Q: How does a small protein hold on to a surface where charged and polar side chains, all comfortable in water, surround a few oily patches? That is the problem posed by this target, a bacterial OB-fold nucleic acid binding domain-containing protein.

The target sequence is: MALAACVILWTIPAIAHHSFAAEFDANKPVTMKGFVTKVEWTNPHVWFYINVKNQDGTTSNWGFEMGPPHGLQARGWKRETMKLGDEVIVAGTLAKNGSNRGNARTVTMASTGQKLGAGSSEAETP

The starting design, a helical minibinder of 89 residues, is: SLIEIILIILIIINIARMYDVREEAKSLEKQYEVLPRRLREAAETPREKRELPKLLRNVRRNRRRDRRTARIEYAIAKIRIIISLILLQ

Modelled complex:
């Protein structure tokens, strides 16, 4: 009883963080390039944030959801694969709510061209 | 006993966790030392340069939050080890 409660309480902040940005629209594909400004290597999903240059010279902060750490590691990710300041190309889908959020399916490291699968299979529906 | 084996495994897991958190925090600090320079170099137009102060304030905030997170994760793993050792007694 107490051990289960401790585990549940430990995961609550991650679940709350996920709730609004978890819904993504498969009909709104996106490709963006930007510099990584933050990485949250956590369960149940990894999040990373990029600074994107808009055409008018302003910048936007975009956040992307990826799969869980263990699934990403099975695909070749390490915690340090994506570092702050790296320029990346993110392909994925936009959030339904119009926020600057998306679900990343692939991430390409602009410096090396290395392309890594980032998506959760649960994010894709037929 | 089975309980003692589980507690020993939990201790080993959390010792490894403490090491990982510390190494990750060191790597992340190196990245935060480089990030402002890369963002300044990426700003090419006057409008992009006017956006820099806000961006750099966000970088500093994120750095403080990541330090706090690392301290908390380290402390949690340490507490789990202490509790496991007490229960083995």
């Amino acid at each position: 009883m107490a051990l289960a409660a401790c585990v549940i309480l430990w995961t609550i902040p991650a679940i709350a963080h996920h709730s609004f940005a978890a819904e993504f629209d498969a009909n709104k594909p996106v490709t963006m390039k930007g510099f990584v400004t933050k990485v949250e290597w956590t369960n149940p999903h990894v999040w990373f944030y990029i600074n994107v240059k808009n055409q008018d010279g302003t910048t936007s902060n975009w956040g992307f959801e990826m799969g869980p750490p263990h699934g990403l590691q099975a695909r070749g990710w390490k915690r340090e694969t994506m570092k702050l300041g790296d320029e990346v190309i993110v392909a994925g889908t936009l959030a339904k709510n119009g926020s600057n959020r998306g679900n990343a399916r692939t991430v390409t490291m602009a410096s090396t061209g290395q392309k890594l699968g980032a998506g959760s299979s649960e994010a894709e529906t037929p | 006993s089975l309980i003692e084996i589980i507690l020993i495994i939990l201790i080993i897991i959390n010792i490894a966790r403490m090491y990982d958190v510390r190494e990750e925090a060191k790597s992340l600090e190196k990245q935060y030392e480089v990030l402002p320079r890369r963002l300044r170099e990426a700003a090419e137009t006057p409008r992009e340069k006017r956006e820099l102060p806000k961006l750099l304030r966000n970088v500093r905030r994120n750095r403080r939050r990541d330090r706090r997170t690392a301290r908390i994760e380290y402390a949690i793993a340490k507490i789990r080890i202490i509790i496991s050792l007490i229960l083995l007694q």

A: A binder has to cover the oily patches while offering partners to the polar groups it takes away from water. All structures and binding outcomes here are computed predictions, not measurements.

Q: The first round changes the binder by E44Q. Might this variant be expected to bind more poorly?

A: Yes, far poorer binding is expected. Glu44, in the loop between the binder's two helices, only grazes the target's Lys53, yet with Gln there the binder has no reliable placement on the target. Gln keeps the size and removes the charge, so a lost electrostatic attraction may contribute, though so faint a contact hardly explains so large a drop.

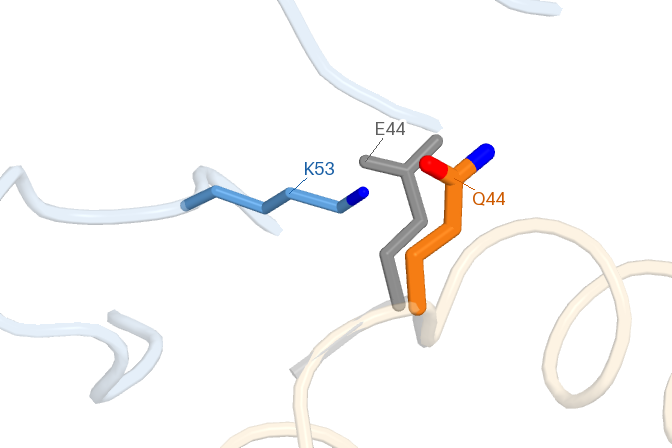
E44Q beside target Lys53, overlaid on the earlier pose, with the old side chain gray, the new one orange and the target's residues blue. The close-ups each come from a single predicted structure, whose polar contacts are dashed; the description keeps to bonds found in a majority of the models.

Q: Where does E51R stand relative to the starting design?

A: Far behind it in predicted binding. Glu51, on the binder's second helix, rests against target Thr58 and hydrogen bonds to Thr59. Arg is longer and oppositely charged, and probably cannot fit this strand in the same way. No dependable complex emerges.

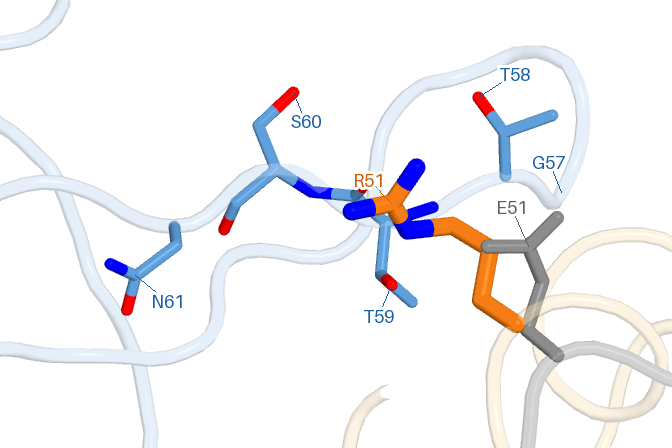
E51R on the earlier pose, with target Gly57, Thr58, Thr59, Ser60 and Asn61.

Q: Will the target be bound less tightly after E48D?

A: Yes, much less tightly, by prediction. Glu48, also on the binder's second helix, lies against target Lys53 and forms a salt bridge with it. Asp keeps the charge but is one methylene shorter, and the variant's position becomes uncertain, which suggests that reach matters here.

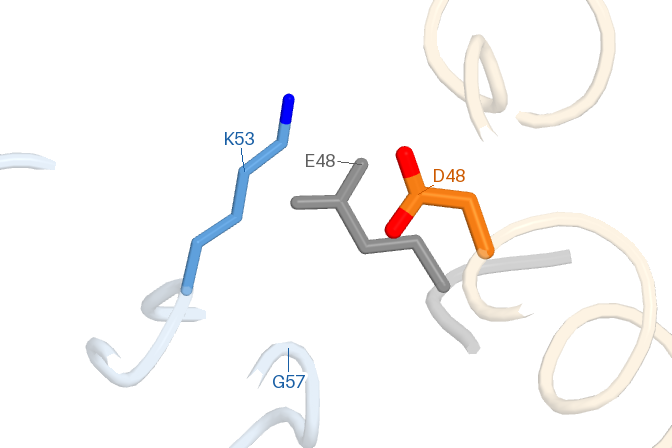
E48D on the earlier pose, with target Lys53 and Gly57.

Q: Does A42L do anything to binding at all?

A: Yes, it is predicted to weaken it greatly. Ala42, at the end of the binder's first helix, sits against target Phe35 while its backbone hydrogen bonds to target Lys53. Leu gives no convincing bound arrangement, plausibly because its bulk prevents such a close approach.

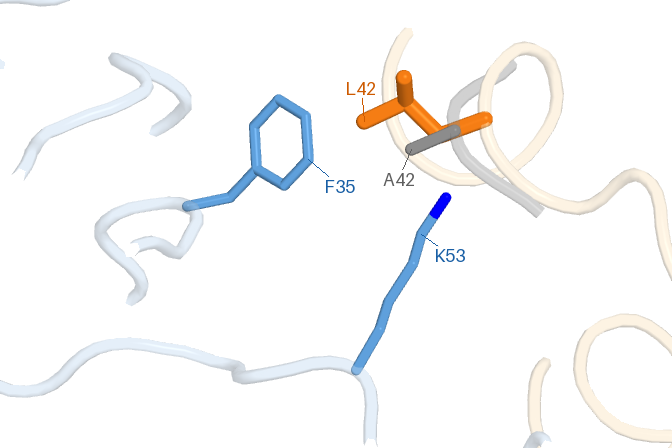
A42L on the earlier pose, with target Phe35 and Lys53.

Q: Rate E48L as a change to the binder.

A: Very harmful, the predictions say. Leu could in principle touch the hydrocarbon stem of target Lys53, but it cannot replace the salt bridge made by Glu48. The binding geometry is left unresolved, so nonpolar contact alone seems insufficient.

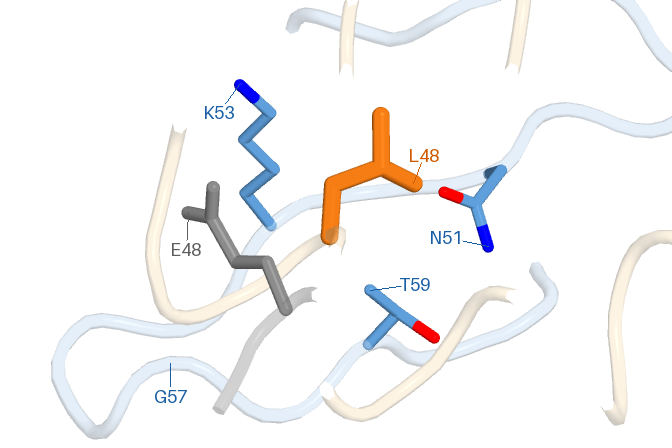
E48L on the earlier pose, with target Asn51, Lys53, Gly57 and Thr59.

Q: Evaluate Q31D+R47Y: better binder, worse binder, or equivalent?

A: A much worse binder, as modelled. The binder's Gln31 lies against target Lys83 and Leu84 and hydrogen bonds to the Leu84 backbone. Its Arg47 bonds to the backbone of target Asp56 and contacts Gly57 and Thr58. Asp lacks Gln's donor group and Tyr lacks Arg's flexible reach, so either could be at fault. The pair yields no trustworthy structure, and the two effects cannot be separated.

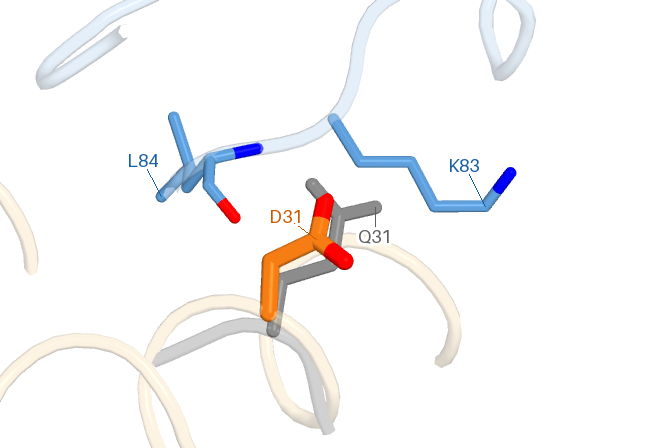
Q31D on the earlier pose, with target Lys83 and Leu84.

Q: Might L39I+E48P be expected to bind more poorly?

A: Yes, far poorer binding is expected, with no settled placement. The binder's Leu39 only brushes target Phe35, whereas Pro48 removes the acid that pairs with target Lys53 and constrains the backbone. Proline is the likelier cause, given the other changes at 48, but L39I is not tested alone.

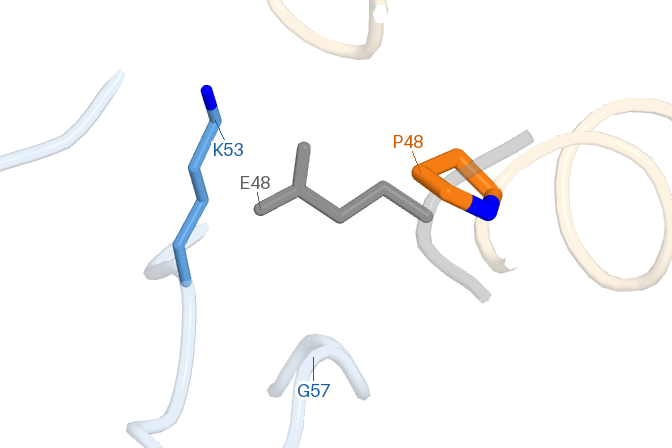
E48P on the earlier pose, with target Lys53 and Gly57.

Q: Where does E24H stand against the starting design?

A: Far ahead in predicted binding, and it becomes the best design so far. Glu24, on the binder's first helix, forms a salt bridge with target Arg79. His still lies against Arg79 and adds a hydrogen bond to target Glu80, while the binder's Asp20 takes up a bridge to Arg79. Farther off, binder Glu51 gains a bond to the backbone of target Thr59. A neutral ring may suit a loop bearing both charges better than an acid does.

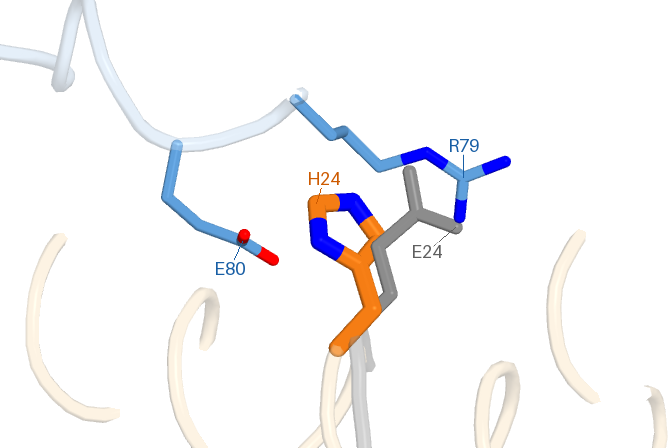
E24H with target Arg79 and Glu80.

Q: With His24 carried forward, will the target be bound less tightly after E48V?

A: Yes, the prediction is much less tightly. Val is short, uncharged and poorly suited to helices. It cannot reproduce Glu48's bridge to target Lys53, and again no reliable complex forms in the model. This position appears to need both length and charge.

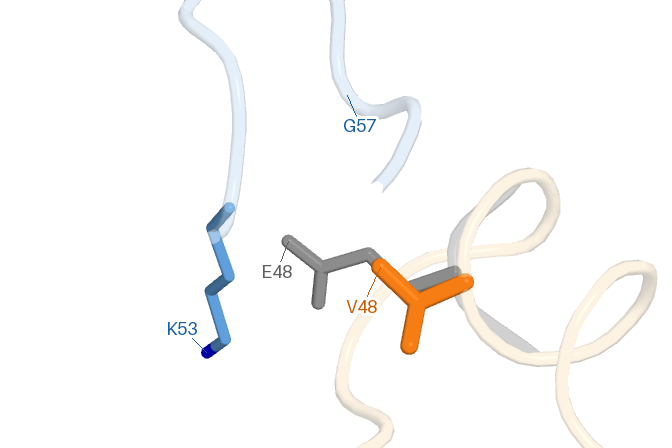
E48V on the earlier pose, with target Lys53 and Gly57.

Q: Does N62D do anything to binding?

A: Not really; it is predicted to be neutral and is not kept. Asn62, on the binder's second helix, rests against target Lys38, while Asp hardly reaches it despite the complementary charge. Binder Arg47 picks up a bond to the backbone of target Asp56, with no evident net benefit.

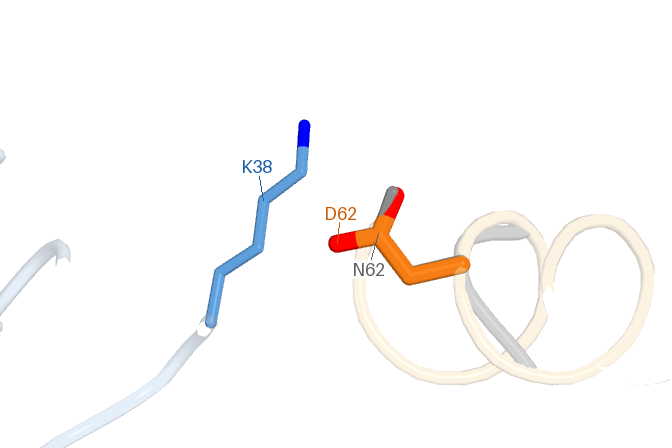
N62D with target Lys38, the old binder overlaid on the new pose.

Q: How would you rate R38K?

A: Beneficial, by prediction, and it joins His24 in the best design so far. Both Arg and Lys at this first-helix position lie against target Gly85. The differences appear elsewhere: binder Glu44 forms a salt bridge with target Lys53, and binder Arg47 bonds to the backbone of target Asp56. The slimmer Lys may let the binder settle differently, but its own contact does not explain the gain.

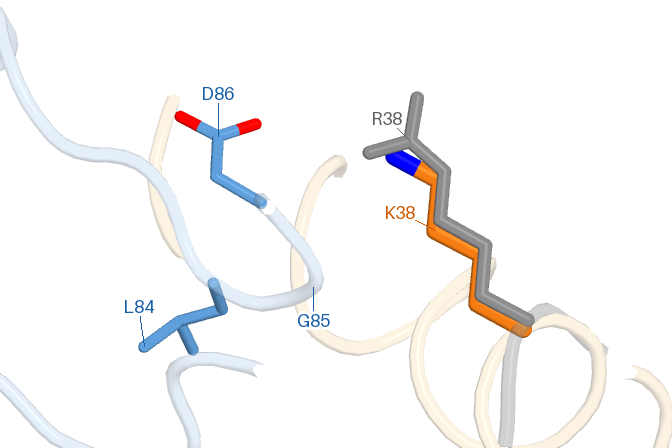
R38K with target Leu84, Gly85 and Asp86.

Q: Is N58Q better, worse or equivalent?

A: Equivalent in predicted binding, so Asn stays. On the binder's second helix, Asn58 has no lasting contact with the target, and the longer Gln only skims target Asn61, apparently too lightly to matter.

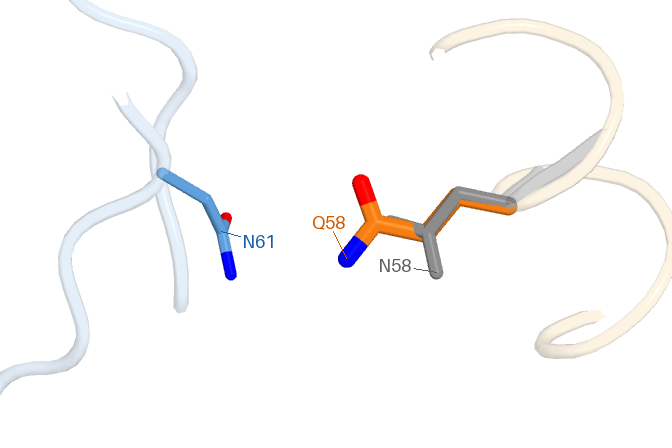
N58Q with target Asn61, the old binder overlaid on the new pose.

Q: Might Y32F be expected to bind more poorly?

A: Yes, much poorer binding is expected. Either ring, on the binder's first helix, leans on target Leu84, but the variant loses the distant bridge between binder Glu44 and target Lys53. The hydroxyl seems to matter, although the local contacts do not show why.

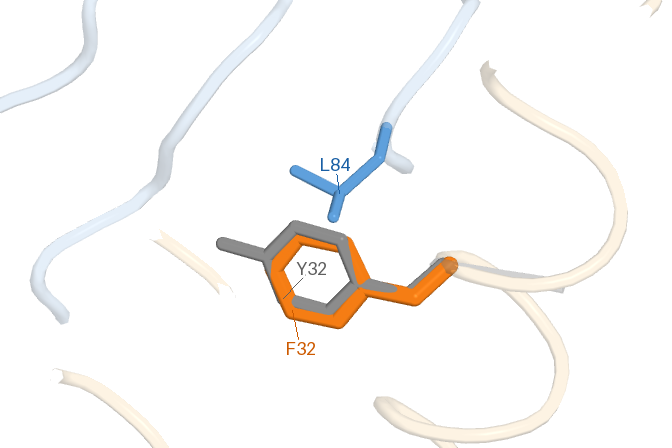
Y32F with target Leu84, the old binder overlaid on the new pose.

Q: Where does E23R+H24E stand relative to the best design so far?

A: About level in the predictions, and it is not carried forward. Restoring Glu24 trades the hydrogen bond to target Glu80 for a salt bridge with target Arg79. Binder Arg23 just reaches Glu80, where Glu23 has no steady partner. Replacing that neighboring acid with a base may make Glu24 more tolerable, though Arg23 is not tested alone.

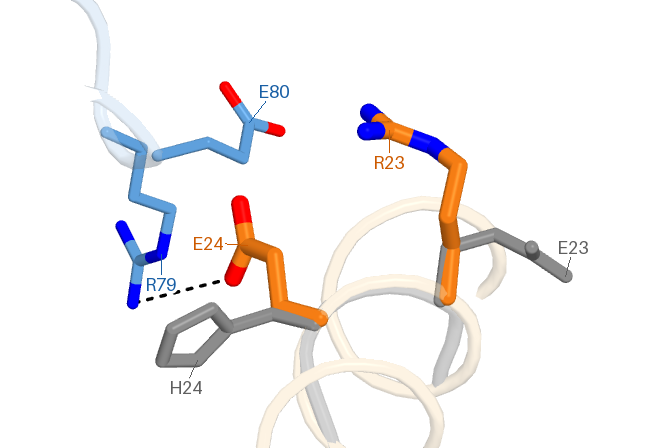
E23R+H24E with target Arg79 and Glu80, the old binder overlaid on the new pose.

Q: Will the target be bound less tightly after H24E+N62D?

A: Yes, far less tightly, as computed. Glu24 again bridges to target Arg79 and gives up the bond to Glu80, this time with binder Glu23 still beside it. Asp62 loosens the contact with target Lys38. Earlier rounds point toward Glu24 as the main cost, but this pair does not isolate it.

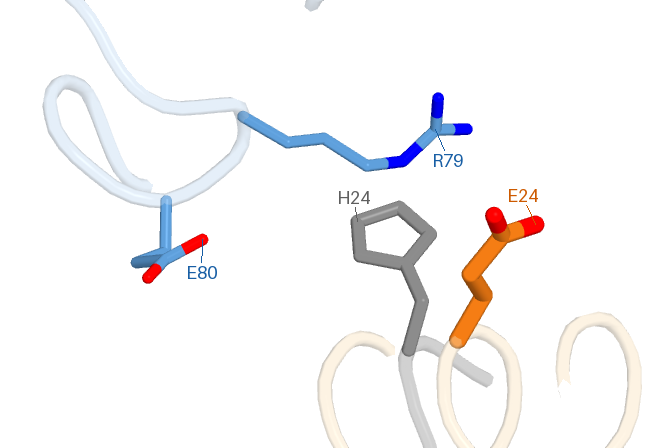
H24E with target Arg79 and Glu80.

Q: Does L55S+R65E do anything to binding?

A: Yes, it is predicted to strengthen it, and both second-helix changes enter the best design so far. Leu55 simply rests on target Asn51, whereas Ser hydrogen bonds to Asn51 and Thr59. Arg65 grazes the like-charged target Lys38, whereas Glu forms a salt bridge with it.

Nearby, binder Leu39 now meets target Asn51, binder Glu48 meets target Gly57, and binder Lys54 bonds to the backbone of target Thr59, although His24 loses its bond to target Glu80. Both changes look better matched to these polar strands, and neither can be credited alone.

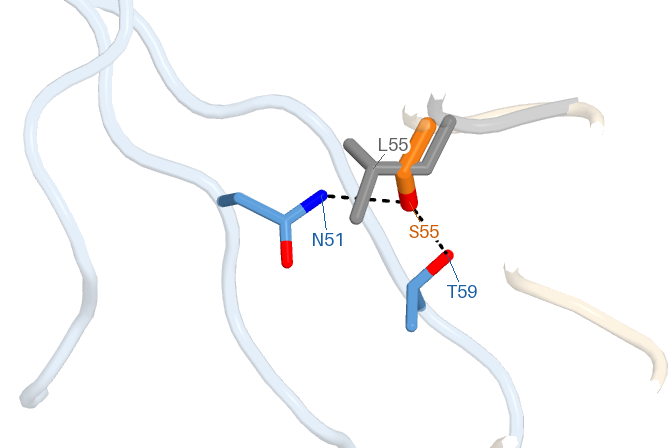
L55S with target Asn51 and Thr59, the old binder overlaid on the new pose.

Q: Rate N62D on this background.

A: Very harmful, according to the predictions. Binder Asn62 now hydrogen bonds to the backbone of target Thr37 as well as touching Lys38. Asp gains a salt bridge with Lys38 but loses that backbone bond. Binder Leu39 also parts from target Phe35, and binder Ser55 loses its bond to target Thr59. Asn can donate a hydrogen bond and Asp ordinarily cannot, which may explain why a change that is neutral earlier becomes costly once this bond exists.

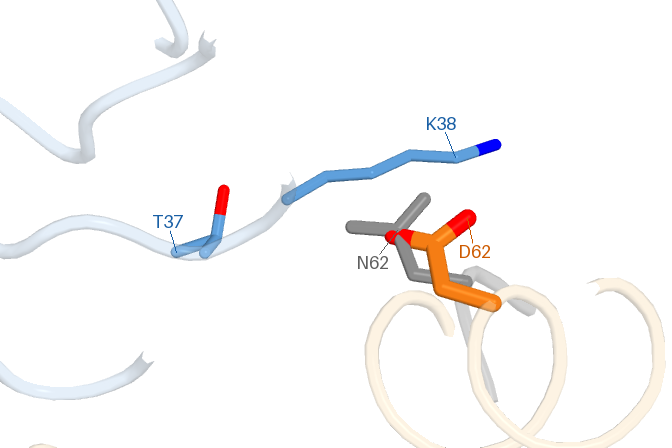
N62D with target Thr37 and Lys38.

Q: Evaluate E73W: better, worse or equivalent?

A: Equivalent, as modelled, and it is not kept. Glu73, on the binder's second helix, only brushes target His17, and Trp finds no stable partner for its large ring. Elsewhere, binder Leu35 gains contact with target Thr37 while binder His24 loses a hydrogen bond to target Arg79, shifts that may cancel.

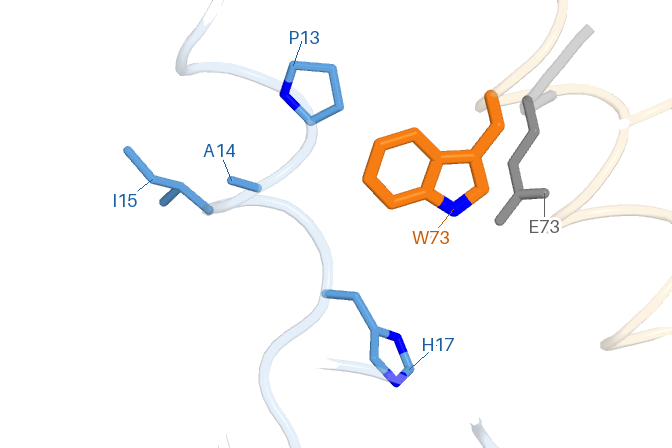
E73W with target Pro13, Ala14, Ile15 and His17.

Q: Might E44D be expected to bind more poorly?

A: No, predicted binding is similar, so Glu stays. In this design binder Glu44 touches target Lys53 only lightly, while Asp forms a salt bridge with it for no clear gain. Taken with E44Q on the starting design, this suggests that charge matters more than length in this loop.

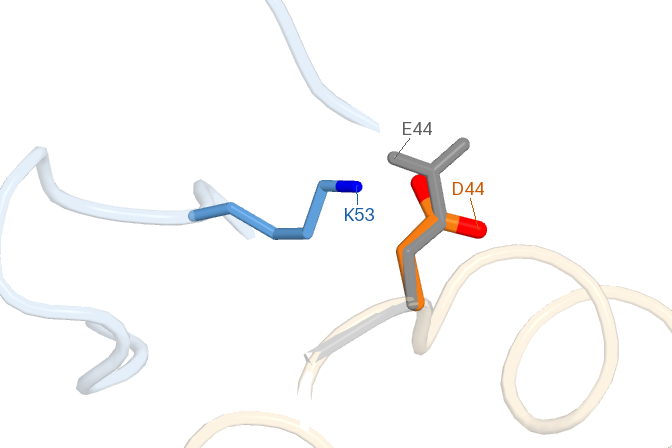
E44D with target Lys53.

Q: Which design is best overall?

A: The one carrying E24H+R38K+L55S+R65E. It is predicted to bind far better than the start, and its interface is modelled with confidence.

Its sequence is: SLIEIILIILIIINIARMYDVREHAKSLEKQYEVLPRKLREAAETPREKRELPKSLRNVRRNRREDRRTARIEYAIAKIRIIISLILLQ

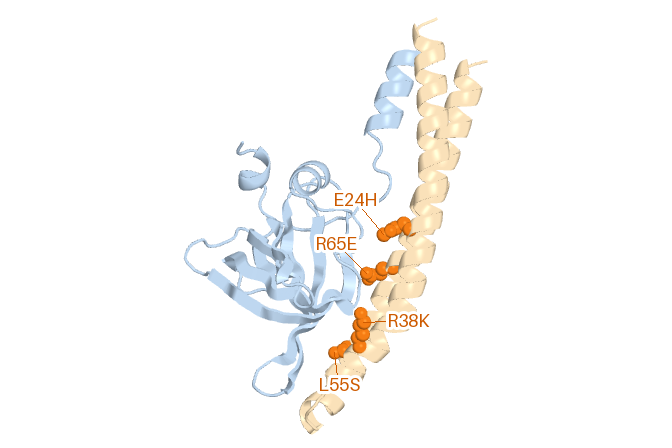
The whole final complex, with the target pale blue, the binder pale orange and the side chains that differ from the start as orange spheres.

Q: What does this target want from a binder?

A: Around the target's Lys53 and Phe35, the predictions favor a full-length Glu at binder position 48, an acid of either length at 44 and a small Ala at 42. Along the target's strands they favor polar partners: binder Glu51 and Ser55 for the Thr59 and Asn51 region, Asn62 for the Thr37 backbone, and Glu65 for Lys38. The evidence for Ser55 and Glu65 comes only as a pair.

At the target's loop from Arg79 to Gly85, they favor binder His24 with Asp20 beside the arginine, Tyr32 against Leu84, and Lys over Arg at binder position 38. The binder's Leu28, Gln31 and Leu35 also surround that leucine, and its Leu7, Leu10, Ile13 and Ile83 cover the target's helical Cys6, Leu9 and Trp10, though none of these is tested alone.

The predictions argue against shortening or neutralizing binder Glu48, neutralizing 44, reversing the charge at 51, adding bulk at 42 and removing the Tyr32 hydroxyl. They also caution against judging a change by its new salt bridge: at 62, gaining one while losing a backbone hydrogen bond goes with much weaker predicted binding.